Designing a minibinder against Chrysoperla carnea thialysine N-epsilon-acetyltransferase-like protein

An arginine stands out from an exposed strand near the N-terminus of the target, a thialysine N-epsilon-acetyltransferase-like protein from Chrysoperla carnea. A 63-residue minibinder lies against this strand and the helix beside it. All structures here are predictions, and every binding outcome is computed from them rather than measured.

Target sequence: MDFNNIRIRKAVSNDMIYVAAMIKELAAFENLPDAPQIDHKKLIEDGFESKKPAFKCFVAECLSTNTLVGHAIYFPIYSSWEGRSMFLEDLFVKREYRNHHIGSNLIKAIAKEAFNENCIRIDLHLLSSESPARGFYKKLNAVNLTKNGEGSDWNYVRFRKEAIAKLAE

Starting binder: GPVMNKKEFEAFLDELANDPELSGEEVVILKQGDDENIFIFDTKGFSLEKKKKLVDLIKRAIQ

Backbone model:
Amino acid sequence: MDFNNIRIRKAVSNDMIYVAAMIKELAAFENLPDAPQIDHKKLIEDGFESKKPAFKCFVAECLSTNTLVGHAIYFPIYSSWEGRSMFLEDLFVKREYRNHHIGSNLIKAIAKEAFNENCIRIDLHLLSSESPARGFYKKLNAVNLTKNGEGSDWNYVRFRKEAIAKLAE
Amino acid sequence: GPVMNKKEFEAFLDELANDPELSGEEVVILKQGDDENIFIFDTKGFSLEKKKKLVDLIKRAIQ
Repeated sequence: MDFNNIRIRKAVSNDMIYVAAMIKELAAFENLPDAPQIDHKKLIEDGFESKKPAFKCFVAECLSTNTLVGHAIYFPIYSSWEGRSMFLEDLFVKREYRNHHIGSNLIKAIAKEAFNENCIRIDLHLLSSESPARGFYKKLNAVNLTKNGEGSDWNYVRFRKEAIAKLAE
Repeated sequence: GPVMNKKEFEAFLDELANDPELSGEEVVILKQGDDENIFIFDTKGFSLEKKKKLVDLIKRAIQ
């Protein structure tokens, strides 16, 4: 296998069929194989064809095989306390390509955009299980607010679609 | 890693492809206007032919 010749670039709409497959691969790895509800067509619609795209995406491309081996999905958010921010929704590198700086360089690409857009922070959620991802983010100087007690009083709350529909009546 | 414009990057690739003694691990940023591409590559153990093939692939990708 040739792990050594990777290009990280902004995704184009034709990448979404492969990004969708990687989203399913990650969900299956996390024992949530049925969690992904959308396909590549929805990603194209929401991320590329919309006048106000809902997300941005970087892909990692193996040049020798002309295949995508990783991606990151992120989007701007806003903190009413601190201002412009980014949310990292997905970061994935295929198992065979890990530990070759691809994940860290995907994050660096996002960080550079966030810095140039005057973002104060990048937020993400991690599964609470003992995941290698915690070590990865810690090495990049991310702070686990839950583990450090720095945001321990905040709860994650969701209105599901049925509740939204009822409230919108 | 080093940030290069397209001319500098192509010159770097040409040196890599034409010198059988050159190899290395690199993270190189190619800046083309507002776009930045991050290249992660390692050519240790590559034959000159394999390096030329890789360089051709990269050159096509950045056209």

That arginine is target R7. The binder's second strand pairs with the stretch around it, backbone to backbone: I38 with target I8, I40 with target I6, and D42 with target N4. The binder's second helix covers target N5 and L63. Each design mutates the running best, initially this starting binder.

1. D42->Y + I58->F renders the binder far weaker in predicted binding. D42 pairs with target N4 at the end of the strand, and I58, in the second helix, rests on target L63. The rings may crowd these sites, but the variant has no reliable pose in which to check.

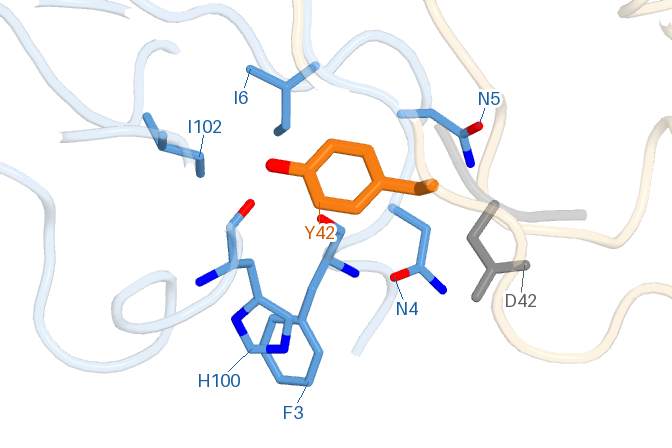
D42->Y overlaid on the earlier pose near target N4, N5 and H100, with the old side chain gray, the new one orange and target residues blue. Throughout, dashed lines are the polar contacts of just the one model drawn; the discussion ignores those that don't recur across predictions.

2. For V27->H + I38->M, the predicted outcome is a large loss of affinity. V27, in the first strand, only grazes target N105, while I38 packs against target N105 and A109. No dependable complex emerges. Flexible methionine may support the strand less well than beta-branched isoleucine, though the histidine could also be responsible.

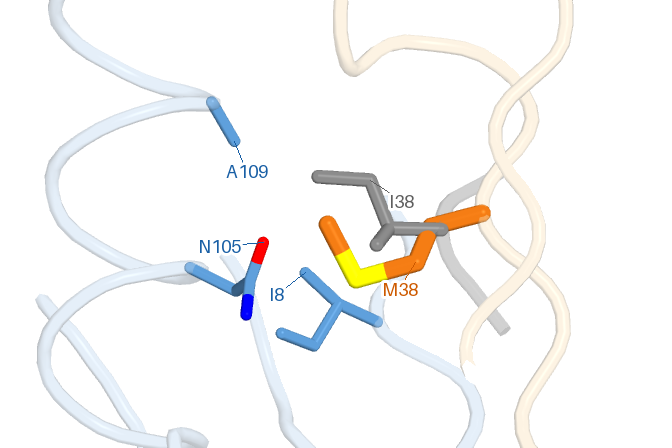
I38->M overlaid on the earlier pose beside target I8, N105 and A109.

3. At first look, E36->A + N37->L + A61->V seems to hurt modelled binding badly. It removes the side chains that form E36's salt bridge to target K112 and N37's hydrogen bond to target R7. It also adds bulk at helix position 61, which has a backbone hydrogen bond to that arginine. The placement becomes uncertain, and the three effects cannot be separated.

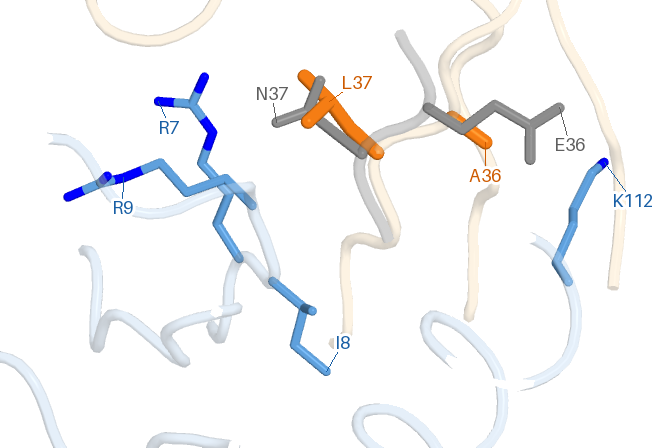
N37->L and E36->A overlaid on the earlier pose near target R7, R9 and K112.

4. E36->I + N37->Q leaves the binder's predicted hold much tighter, and becomes the running best. I36 gives up the salt bridge but still packs on target K112, whose long aliphatic stem can suit a hydrophobic partner. Q37 keeps the hydrogen bond to target R7 and, being one methylene longer, also reaches target R9. Binder I38 now packs on target I8 too. Either mutation could drive the gain.

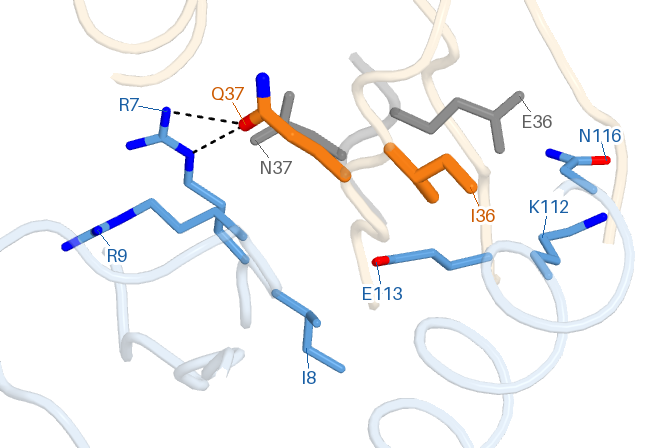
E36->I and N37->Q beside target R7, R9 and K112.

5. D35->E + I36->Y + Q37->V makes the binder much less potent in the prediction, with no trustworthy pose. D35 has only a glancing contact with target K10, so I suspect the other two mutations. Tyrosine is far bulkier than the isoleucine on target K112, and valine cannot replace glutamine's side-chain hydrogen bond to target R7.

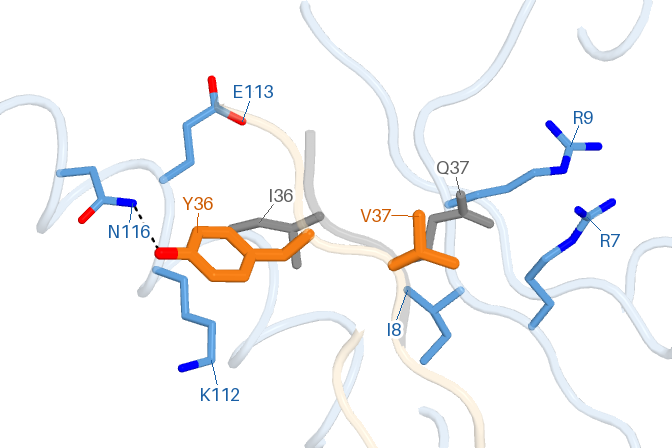
I36->Y and Q37->V with target R7, R9 and K112.

6. With L22->I + K31->E, the prediction is a gain of affinity, and both are carried forward. Loop position 22 has no lasting target contact either way. In the first strand, K31 only brushes target N116, whereas E31 packs on target K112 and forms a salt bridge with it. Replacing a like charge with an opposite one is the likely benefit.

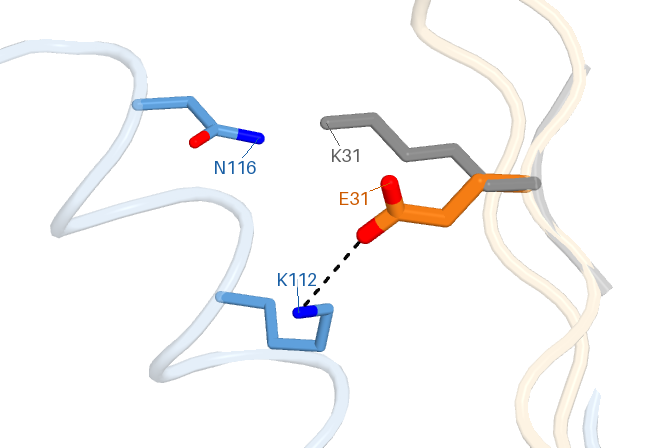
K31->E beside target K112 and N116.

7. Q37->L + L54->W appears to damage modelled binding severely. Leucine lacks the amide with which Q37 bonds to target R7, and tryptophan puts a large ring where L54, in the second helix, sits on target N5. Either might explain why the binder cannot be placed reliably.

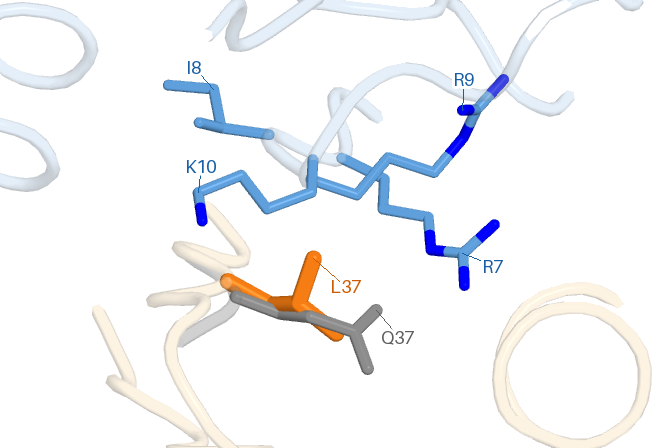
Q37->L overlaid on the earlier pose near target R7 and R9.

8. Q37->D + A61->Y leaves the predicted grip far looser, without a credible pose. An acid might seem a natural partner for target R7 and R9, but aspartate is shorter than glutamine. A61 by now packs on target R7 and L63, where a tyrosine may not fit, so this is no clean test of the charge.

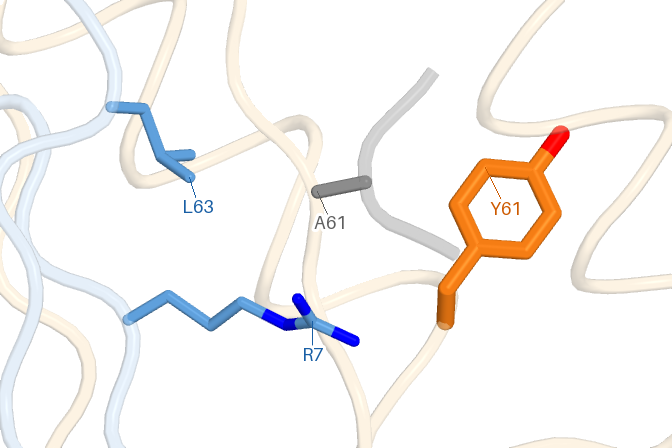
A61->Y overlaid on the earlier pose beside target R7 and L63.

9. E26->F + F46->M renders the binder more potent by prediction, and both mutations stay. Position 26, in the first strand, makes no persistent target contact, and loop position 46 just skims target N4 before and after. The contacts do not explain the gain.

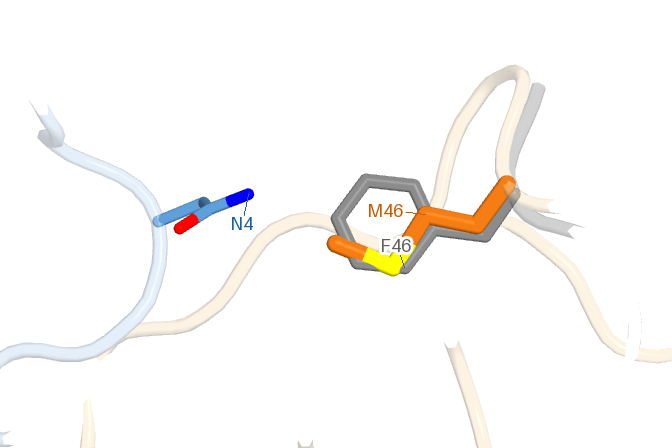
F46->M near target N4.

10. For F41->W + L54->V, the predicted outcome is essentially unchanged affinity, so the running best stands. Either ring at strand position 41 only grazes target N4 and N5. V54 trades packing on target N5 for a backbone hydrogen bond, while binder I58 takes up packing there, perhaps in compensation.

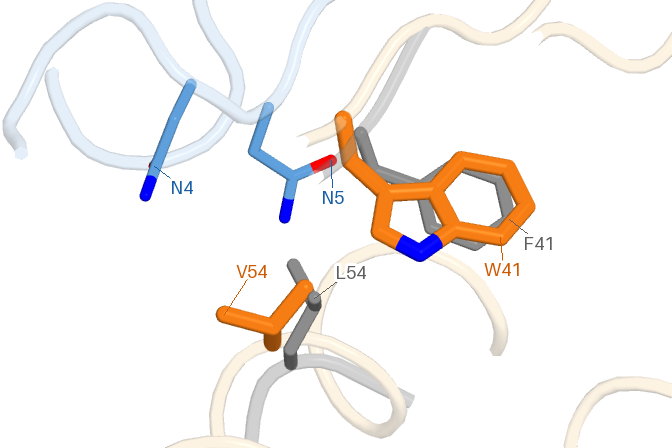
L54->V and F41->W beside target N4 and N5.

11. On a first reading, G1->Y + Q37->R seems very harmful to modelled binding, and the pose shifts. The N-terminal residue moves from the fringe of target K108 onto target H101. R37 lies on target L63, having lost glutamine's contacts with target R7 and R9. Repulsion from those arginines is a plausible cause.

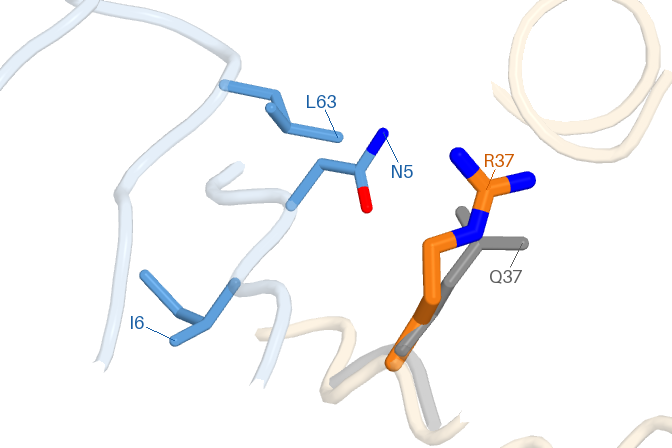
Q37->R, with the old binder overlaid on the new pose, near target N5, I6 and L63.

12. F39->I + F41->M + L57->V loosens the predicted hold. Strand residue I39 still packs on target R7 and M41 remains peripheral, but helix residue V57 loses leucine's packing on target L63 and S64. Binder I29 and E31 also stop packing on target K112, although E31 gains a hydrogen bond to target N116. Thinner packing overall may account for the loss.

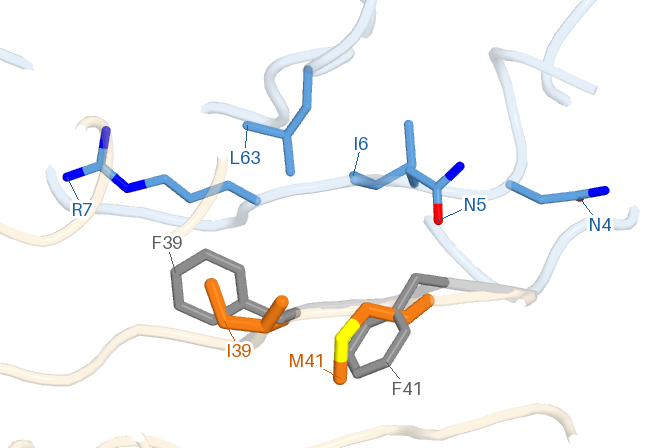
F39->I and F41->M near target N4, N5 and R7.

13. I29->L + D42->S + L57->P makes the binder more potent in the model, and all three are kept. L29, in the first strand, still packs on target K112, and S42 has a backbone hydrogen bond to target N4. P57 loses the packing on target L63 and S64. Elsewhere in the binder, L54 gains a backbone hydrogen bond to target N5, I58 packs on that residue, and E31 bonds to target N116, while E31 and A61 lose packing on target K112 and L63 respectively. Proline may reseat the helix, but similar new contacts bring no net gain in designs 10 and 12, so the cause is uncertain.

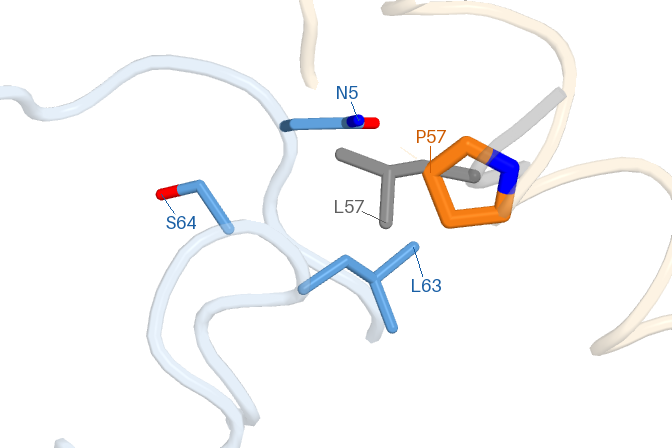
L57->P near target N5, L63 and S64.

14. Q37->T + I58->L gives a large predicted loss of affinity. L58 packs on target N5 just as isoleucine does. T37 touches target R7 but loses both the hydrogen bond and the contact with target R9, which suggests that threonine is too short.

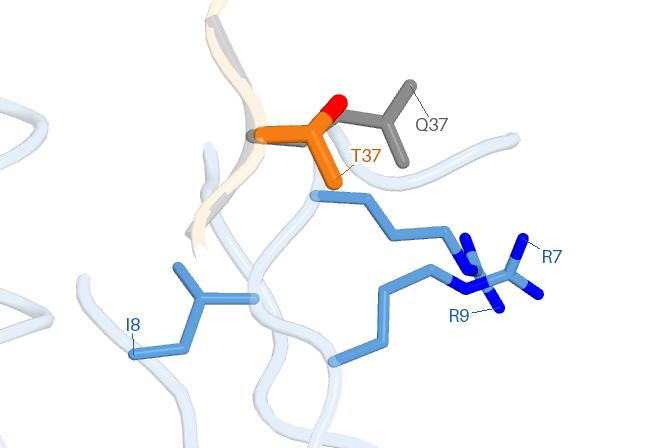
Q37->T beside target R7, I8 and R9.

15. Q37->T + F39->Y + P57->A looks strongly unfavorable for modelled binding. This time T37 packs on target R9, again without bonding to target R7. Y39 keeps its contact with that arginine and, along with binder A61, picks up target L63. A57 stays marginal, and binder L54 loses its hydrogen bond to target N5. Threonine is the common suspect in this design and the previous one.

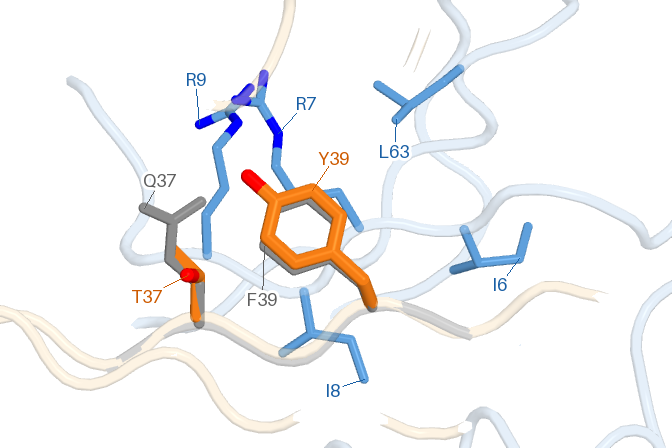
F39->Y and Q37->T with target R7, R9 and L63.

16. I40->V + S42->Y leaves the predicted hold much looser. V40 keeps its pairing with target I6 and its contact with target N105, but loses the backbone bond to target N5 and the packing on target I6 and I102. Y42 packs on target N4 and hydrogen-bonds to target N5 and H100. Binder L54 and I58 shift toward target L63, and A61 loses its bond to target R7. The tyrosine's new contacts apparently cannot offset these changes, and may cause some of them.

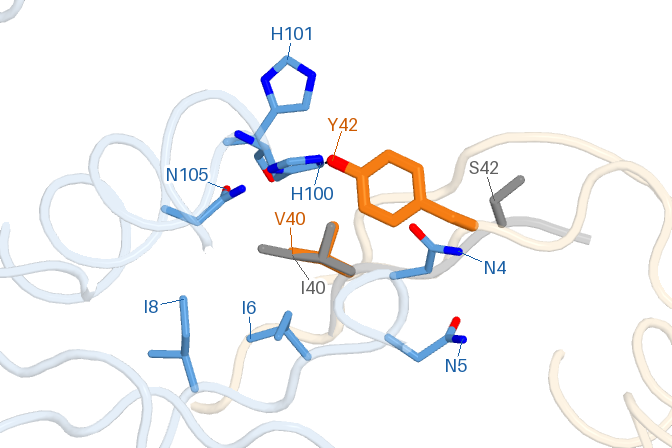
I40->V and S42->Y near target N4, I6, H100 and N105.

17. G1->I + L54->F renders the binder neither more nor less potent in the prediction, and is not kept. I1 only skirts target N105 and K108. F54 packs on target N4 and N5 but gives up the backbone hydrogen bond, and binder I36 adds a contact with target F58. It looks like an even exchange.

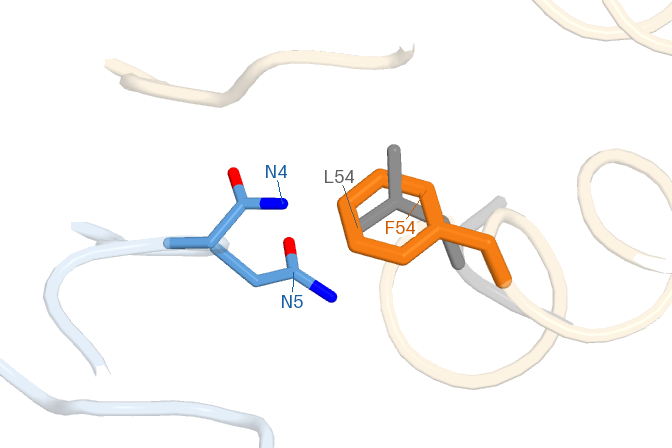
L54->F beside target N4 and N5.

18. For E31->R + I38->V, the predicted outcome is a loss of affinity. R31 abandons the salt bridge to target K112 and the hydrogen bond to target N116. V38 preserves the strand pairing but no longer reaches target K108 or A109, and binder L29 and I36 also lose contacts on that helix. Both the reversed charge and the smaller side chain probably contribute.

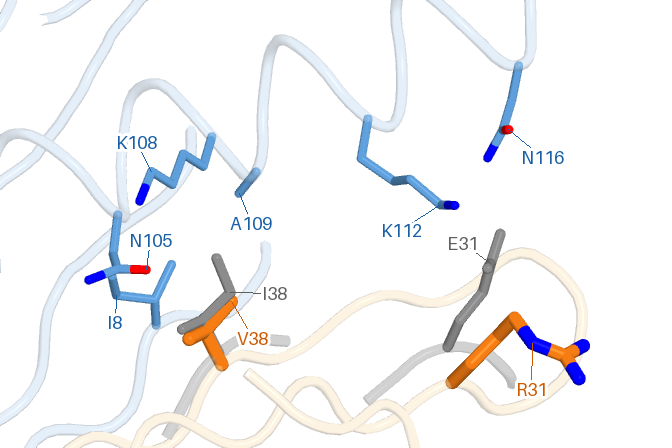
I38->V and E31->R with target K108, A109, K112 and N116.

19. F41->T + L54->S + A61->E seems to hurt modelled binding greatly, and no convincing pose remains. F41 hardly meets the target but may support the binder's own fold. Serine removes the hydrophobic side chain over target N5, and glutamate may be too large for alanine's place against target R7, despite its complementary charge.

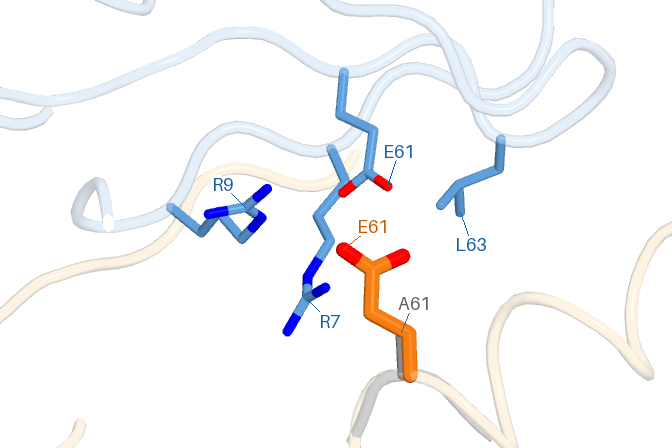
A61->E overlaid on the earlier pose near the target's R7, R9, E61 and L63.

The overall best is design 13, which accumulates the mutations of designs 4, 6, 9 and 13. Its interface is modelled with confidence, and its predicted binding is far better than that of the starting binder.

Final binder: GPVMNKKEFEAFLDELANDPEISGEFVVLLEQGDDIQIFIFSTKGMSLEKKKKLVDPIKRAIQ

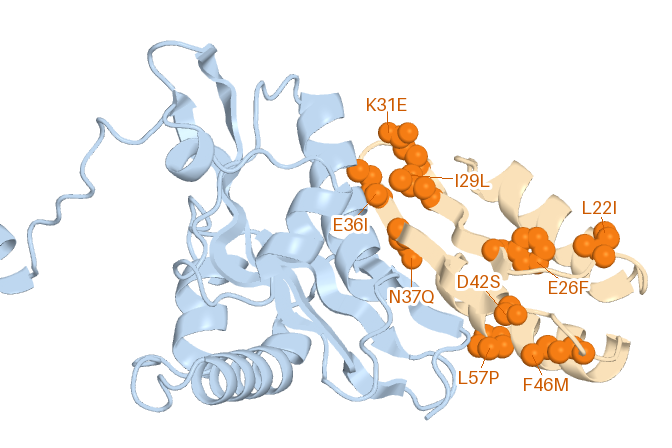
The final complex, with the target pale blue, the binder pale orange and the side chains that differ from the start as orange spheres.

The predictions favor a binder strand that pairs with target N4 to I8 and presents hydrophobic side chains to the neighboring helix. Isoleucine suits binder position 40 against target I6, I102 and N105, position 38 against target I8, N105, K108 and A109, and position 36 against target A109, K112 and E113. Around target K112, they favor aliphatic packing from binder position 29 and an acid at 31. Beside target R7 and R9, they favor the long, neutral amide of Q37, with binder F39 and a small A61 also against R7. Binder position 54 appears to accept valine, leucine or phenylalanine over target N5.

The models disfavor designs with a positive charge at binder position 31 or 37, a short or nonpolar replacement for Q37, valine at 38 or 40, tyrosine at 42, or anything larger than alanine at 61. Every mutation is tested alongside others, so these preferences remain inferences.